# Designing a minibinder against a Legionella short-chain dehydrogenase

How do you hold on to a surface that mixes exposed backbone, greasy side chains and charged groups? The backbone needs hydrogen-bond partners, the hydrocarbon needs cover, and the charges need either water or a counter-charge. That is the problem posed by our site on a short-chain dehydrogenase from Legionella oakridgensis.

Here is the target: MIECLKIIKNRRFYIKIVFITGASSGIGCATALAFARAGYHVIAGVRQISKSAYLEECARVENLNLTLAFIDVADDQSVHSAIESIISRYKKIDILINNAGAGFLGTMEQTTLEQARQVMNVNFFSVWRVTQAVFPTMRKNRSGRIIALERLLSSN

And here is our starting binder, 68 residues long: MEEEELTVEIPVSKNFTLEDIEKVLEKIEKIKKEEGRKSIEMKVKYEGRSHTFLNYEGLKQYLERVAQ

The binder's first strand pairs with the target's backbone from Lys6 to Asn10, while its third strand and the following loop run along target Leu68 to Phe70. Every structure and outcome here is computed, from comparisons of predicted interfaces, and none is measured. Each mutant is made from the working design, the best so far, and judged against it.

## K27Y

The short version for K27Y: binding is likely worse. In the binder's first helix, Lys27 rests against target Leu5. Tyrosine keeps that contact, but binder Ile31 loses its own with Leu5, so the ring may displace a useful neighbour.

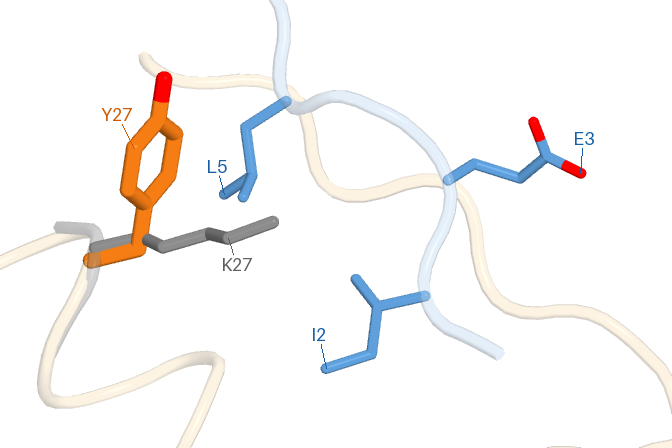
K27Y near target Ile2, Glu3 and Leu5, with the old side chain gray, the new one orange and target residues blue. Here and below, any dashes link polar atoms that lie close in one sampled model; only those that persist from model to model count as bonds in the text.

## P11I/K23L

Introduced together, P11I/K23L are a large predicted setback. Pro11, in the binder's first strand, lies against target Glu3 and Cys4, and Lys23, in its first helix, against target Ile2. The mutant has no reliable placement on the target, and we cannot say which substitution is responsible.

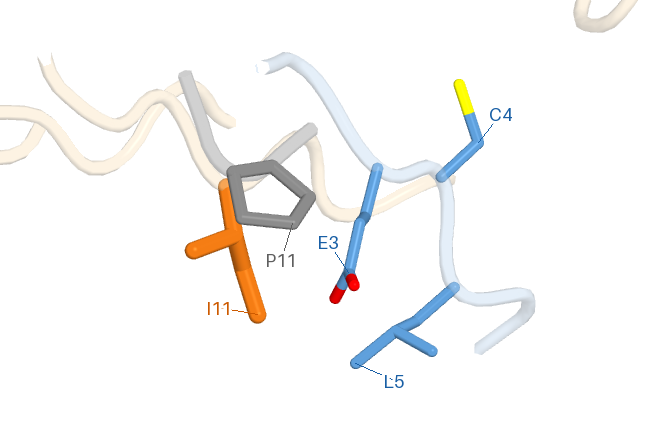
P11I beside target Glu3, Cys4 and Leu5.

## N15R

N15R is expected to weaken binding. This binder loop position goes from no stable contact to a backbone hydrogen bond with target Met1, and binder Ser13 and Phe16 also engage the target's N-terminus. Binder Ile31 again loses target Leu5, but the contacts do not clearly explain the decline.

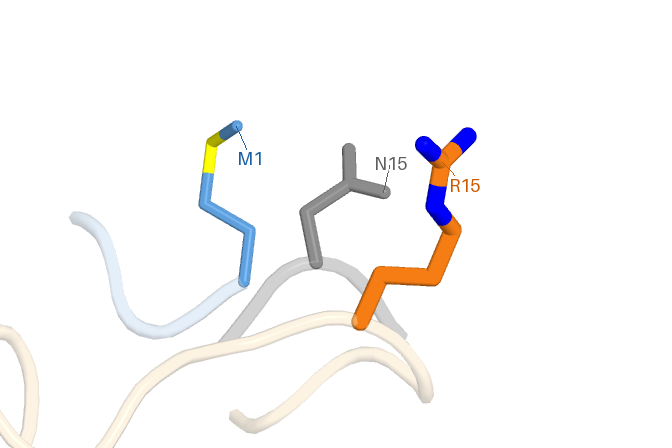
N15R beside target Met1.

## S39V

Predicted affinity after S39V is greatly reduced. Ser39, in a binder loop, sits against target Ser85 and Arg89 and hydrogen-bonds to the Ser85 backbone. With valine, the complex becomes uncertain. Either the missing hydroxyl or the added bulk could be responsible.

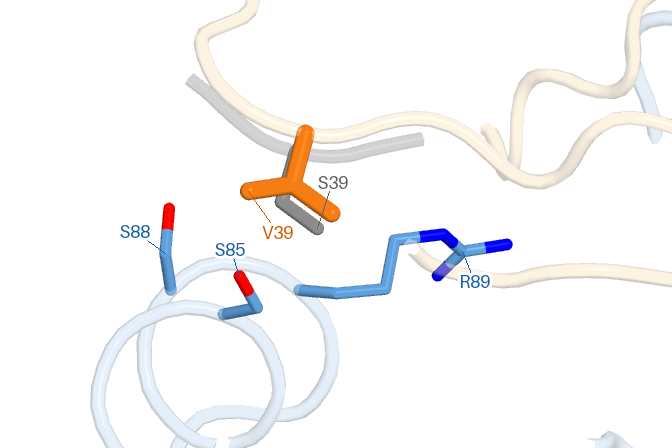
S39V near target Ser85, Ser88 and Arg89.

## E9R/L54Y

With E9R/L54Y, we expect binding to fall far below that of the working design. Binder Glu9 pairs with the backbone of target Lys6 and touches Ile8. Binder Leu54 pairs with target Leu68 and nestles among Ala69, Ser85, Ile86, Arg89 and Tyr90. No dependable arrangement survives. Charge reversal and crowding are both plausible causes.

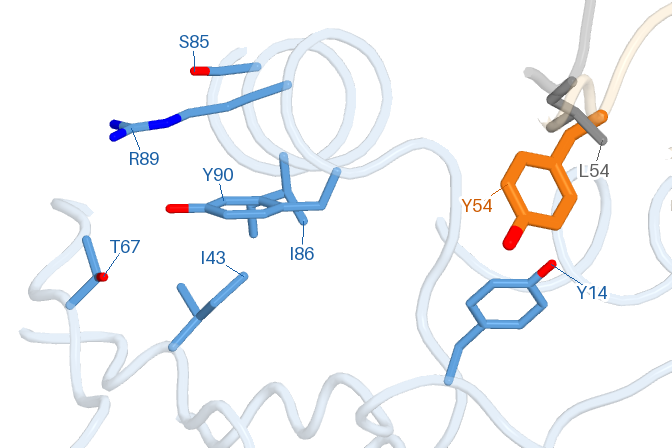
L54Y amid target residues including Ser85, Ile86, Arg89 and Tyr90.

## E3A/E5F

In short, E3A/E5F likely binds much worse. Binder Glu3 only grazes target Arg12, whereas Glu5, in the first strand, pairs with target Asn10, leans on Arg12 and forms a salt bridge with Arg89. The mutant finds no convincing fit. Glu5 has more to lose, but both acids go at once.

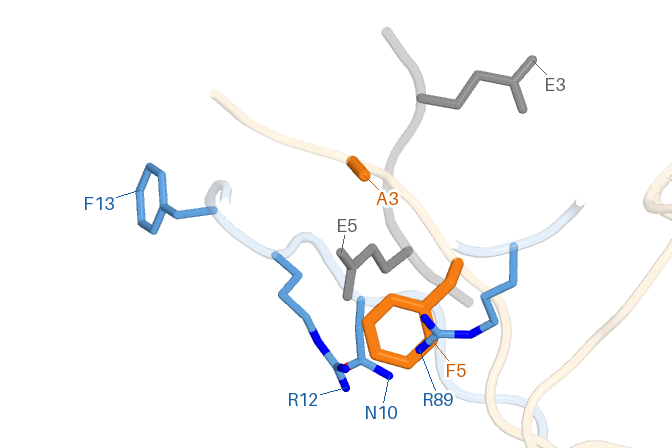
E3A/E5F near target Asn10, Arg12 and Arg89.

## S39A

Introduced into this binder, S39A is a predicted improvement. Alanine gives up serine's hydrogen bond and its contact with target Arg89, keeping only the packing against Ser85. So the hydroxyl is dispensable, and valine's trouble was probably its branched bulk against the target helix. This mutant becomes the working design.

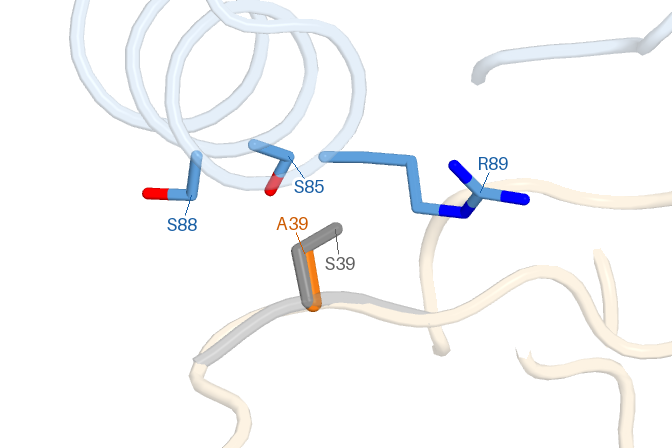
S39A near target Ser85, Ser88 and Arg89.

## E3D

E3D is expected to leave binding about as it is. Binder Glu3 brushes target Asn10, Arg11, Arg12 and Lys91, while aspartate gains a backbone hydrogen bond with Arg12. Either acid seems acceptable in this peripheral loop, and we keep Glu3.

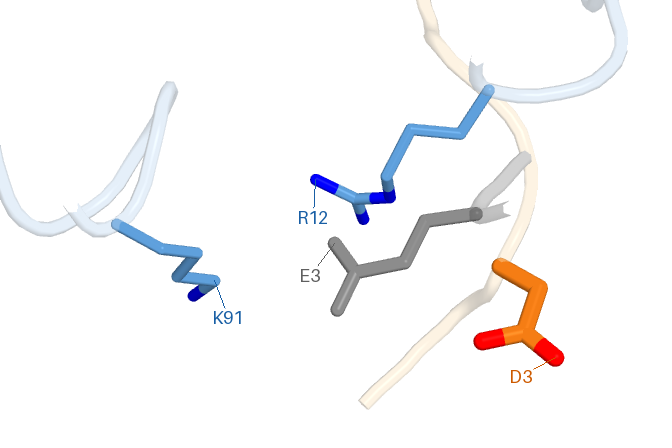
E3D near target Arg12 and Lys91.

## R65E

Modelled affinity after R65E is reduced. Arg65, in the binder's second helix, touches target Ser50. Glutamate preserves that contact and adds a hydrogen bond to the Ser50 backbone, so lost contacts are not the explanation. Perhaps a negative charge is unwelcome with target Glu56 in the vicinity.

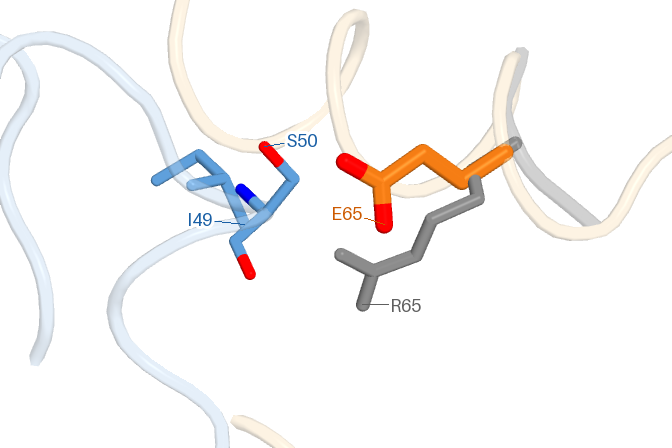
R65E beside target Ile49 and Ser50.

## N55I

Once we make N55I, binding is expected to drop steeply. Binder loop residue Asn55 lies against target Ala69 and Phe70 and hydrogen-bonds to the Phe70 backbone. Isoleucine's side chain cannot make that bond, which may be why the mutant has no settled position.

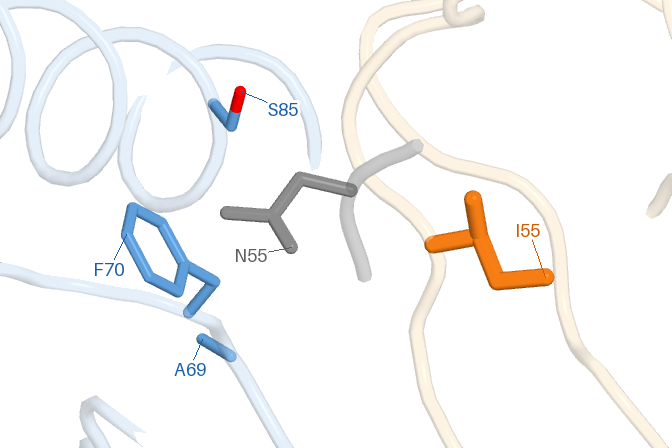
N55I laid onto the earlier design's pose, near target Ala69, Phe70 and Ser85.

## E9K

The short version for E9K: likely far worse binding, with no trustworthy complex. Glu9's hydrogen bond to target Lys6 uses backbone that lysine also has, so we suspect the side chain. A positive charge may be repelled by this lysine-rich target strand, which would fit the earlier mutant containing E9R too.

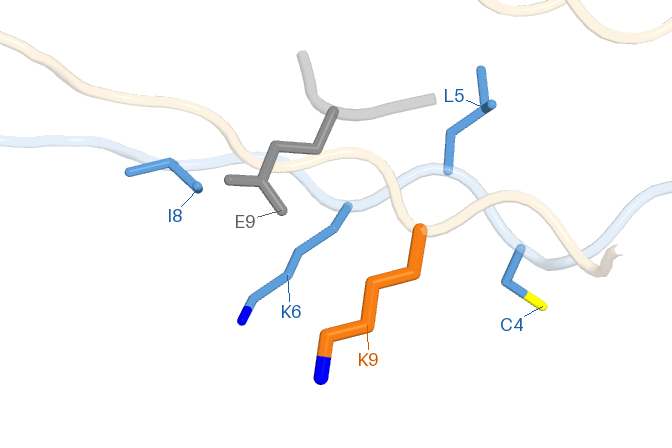
E9K laid onto the earlier design's pose, near target Lys6 and Ile8.

## E5F

Introduced alone, E5F is a major predicted setback. In the working design, Glu5 forms salt bridges with target Arg12 and Arg89. Phenylalanine offers them no counter-charge, and the docking becomes unreliable. This substitution would be enough to account for the E3A/E5F result.

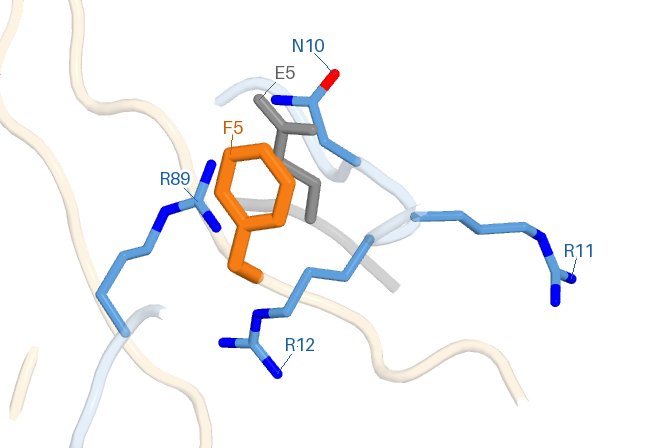
E5F near target Asn10, Arg11, Arg12 and Arg89.

## Q61L

Q61L is expected to weaken binding severely. From the binder's second helix, Gln61 hydrogen-bonds to the backbone of target Arg47 and Ile49 and rests on Ile49. With leucine, no clear binding mode emerges. As at position 55, a greasy side chain apparently cannot replace an amide that satisfies exposed backbone.

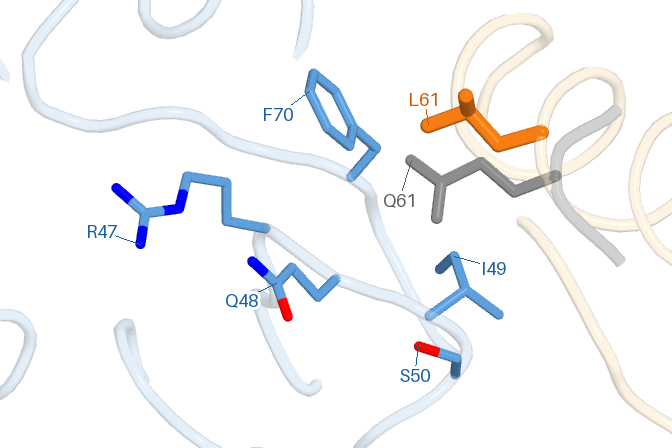
Q61L near target Arg47, Gln48, Ile49 and Phe70.

## F53L

Predicted affinity after F53L is lower. Phe53, in the binder's third strand, covers target Ile49 and Leu68. Leucine reaches both but presumably fills the space less well. Elsewhere, binder Glu41 loses its salt bridge to target Arg89 and its packing on Tyr90, and gains near the target's N-terminus do not appear to compensate.

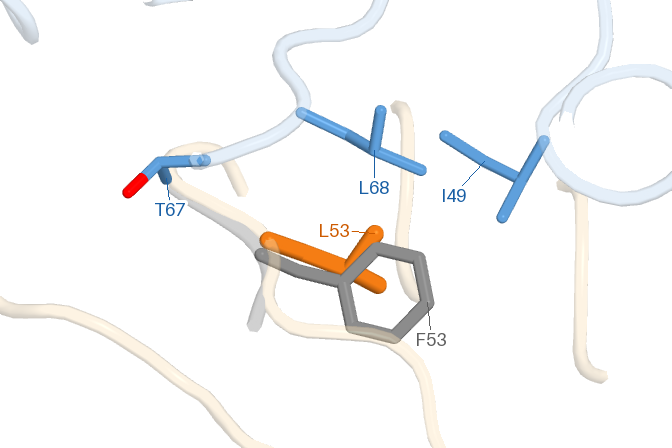
F53L near target Ile49, Thr67 and Leu68.

## H51V

With H51V, binding is expected to rise above that of the working design. His51, also in the binder's third strand, hydrogen-bonds to target Glu56. Valine loses that bond but still touches Glu56 and adds target Leu68, while binder Arg65 gains a salt bridge to Glu56. The smaller side chain may let arginine reach the acid. We carry H51V forward alongside S39A.

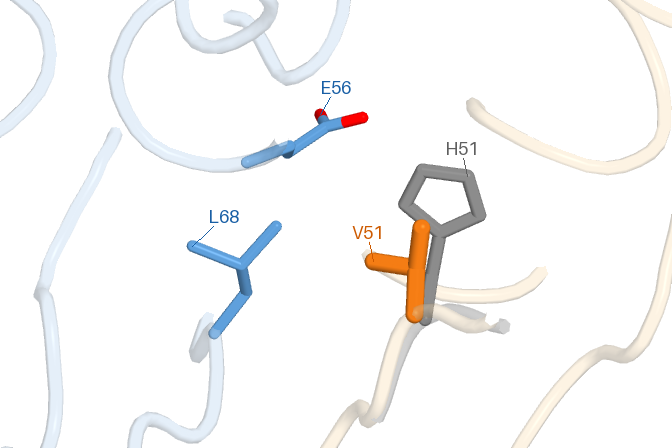
H51V beside target Glu56 and Leu68.

## A39V/F53I

In brief, A39V/F53I likely binds far worse. Binder position 39 loses its steady contact with target Ser85, and position 53 leaves target Ile49 and only skims Thr67 and Leu68. Binder Glu35 and Glu41 also let go of target Lys9 and Tyr90, respectively, though a few contacts appear elsewhere. Both substitutions echo earlier losses, and we cannot divide the blame.

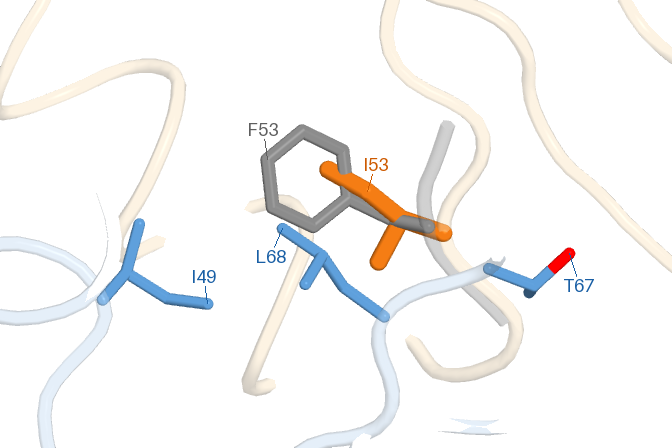
F53I near target Ile49, Thr67 and Leu68.

## K60E

Introduced into this binder, K60E is a large predicted setback. Neither residue at this position in the binder's second helix makes a lasting target contact. Yet binder Pro11 loses target Glu3, and binder Asp20 and Lys23 lose target Ile2. The effect seems indirect, and local contacts do not explain it.

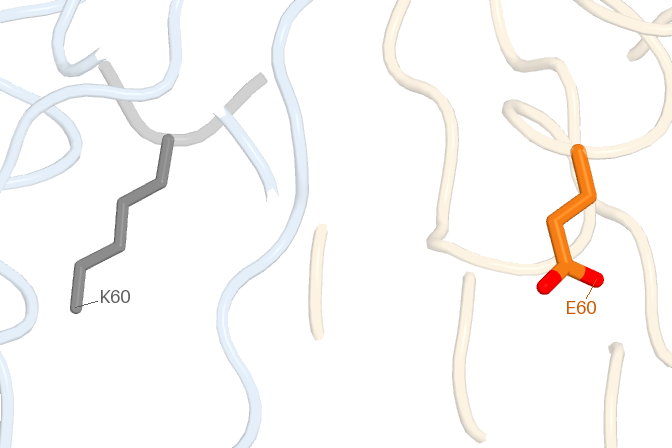
K60E, with the old binder laid onto the new pose and no target residue close enough to be drawn.

## E5D/V51A

E5D/V51A is expected to improve binding. Binder Asp5 keeps the backbone pairing with target Asn10 and restores the salt bridges to Arg12 and Arg89, which Glu5 lacks in the working design. Binder Ala51 still touches target Glu56 but releases Leu68. Elsewhere, binder Ser13, Phe16 and Glu41 gain contacts with target Met1, Ile2 and Thr67, respectively. Neither substitution is tested alone, so the credit belongs to the pair, and we keep both.

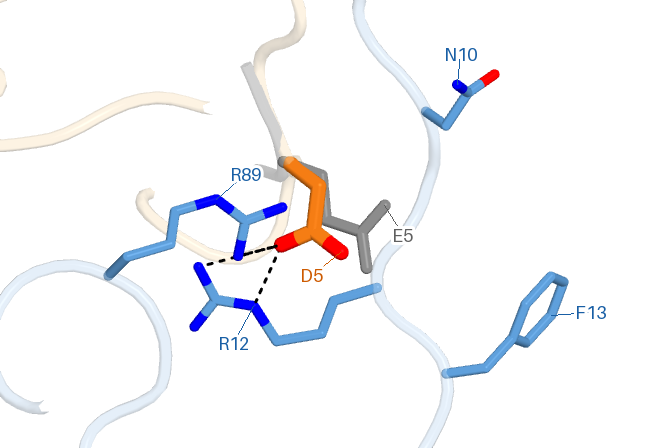
E5D near target Asn10, Arg12 and Arg89.

## What this target wants

The best design overall carries E5D/S39A/H51A. It has a confidently modelled interface and is predicted to bind far better than our starting point.

Here is its sequence: MEEEDLTVEIPVSKNFTLEDIEKVLEKIEKIKKEEGRKAIEMKVKYEGRSATFLNYEGLKQYLERVAQ

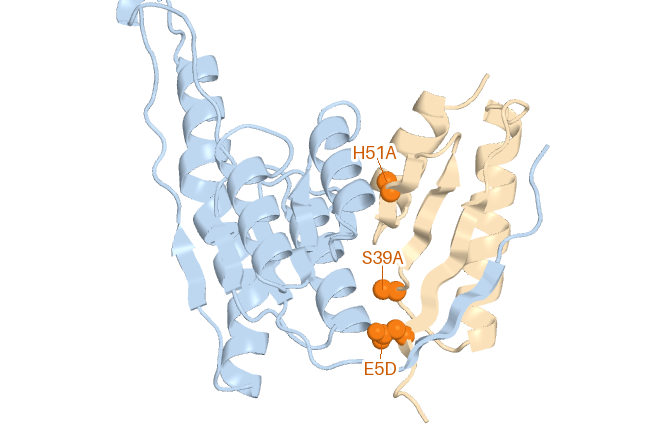
The final complex, with the target pale blue, the binder pale orange and side chains that differ from the start as orange spheres.

The predictions favor an interface built on backbone pairing, through binder positions 5, 7 and 9 along the target's N-terminal strand and positions 52 and 54 at target Leu68. They favor an acid at binder position 5, facing target Arg12 and Arg89, and amides at positions 55 and 61 to satisfy the target's backbone. Binder Phe53 is preferred over target Ile49 and Leu68, and Arg65 near target Glu56. Small side chains suit position 39, against target Ser85, and position 51, beside target Glu56. Binder Glu41 and Leu54 stay against target Arg89 and Tyr90, though neither is tested alone.

They argue against a positive charge at binder position 9, acids at 60 and 65, valine at 39, tyrosine at 27, arginine at 15, and hydrophobic replacements at 5, 55 and 61. In these models, an extra hydrogen bond guarantees nothing, and matching size and charge to the local surface seems to matter more.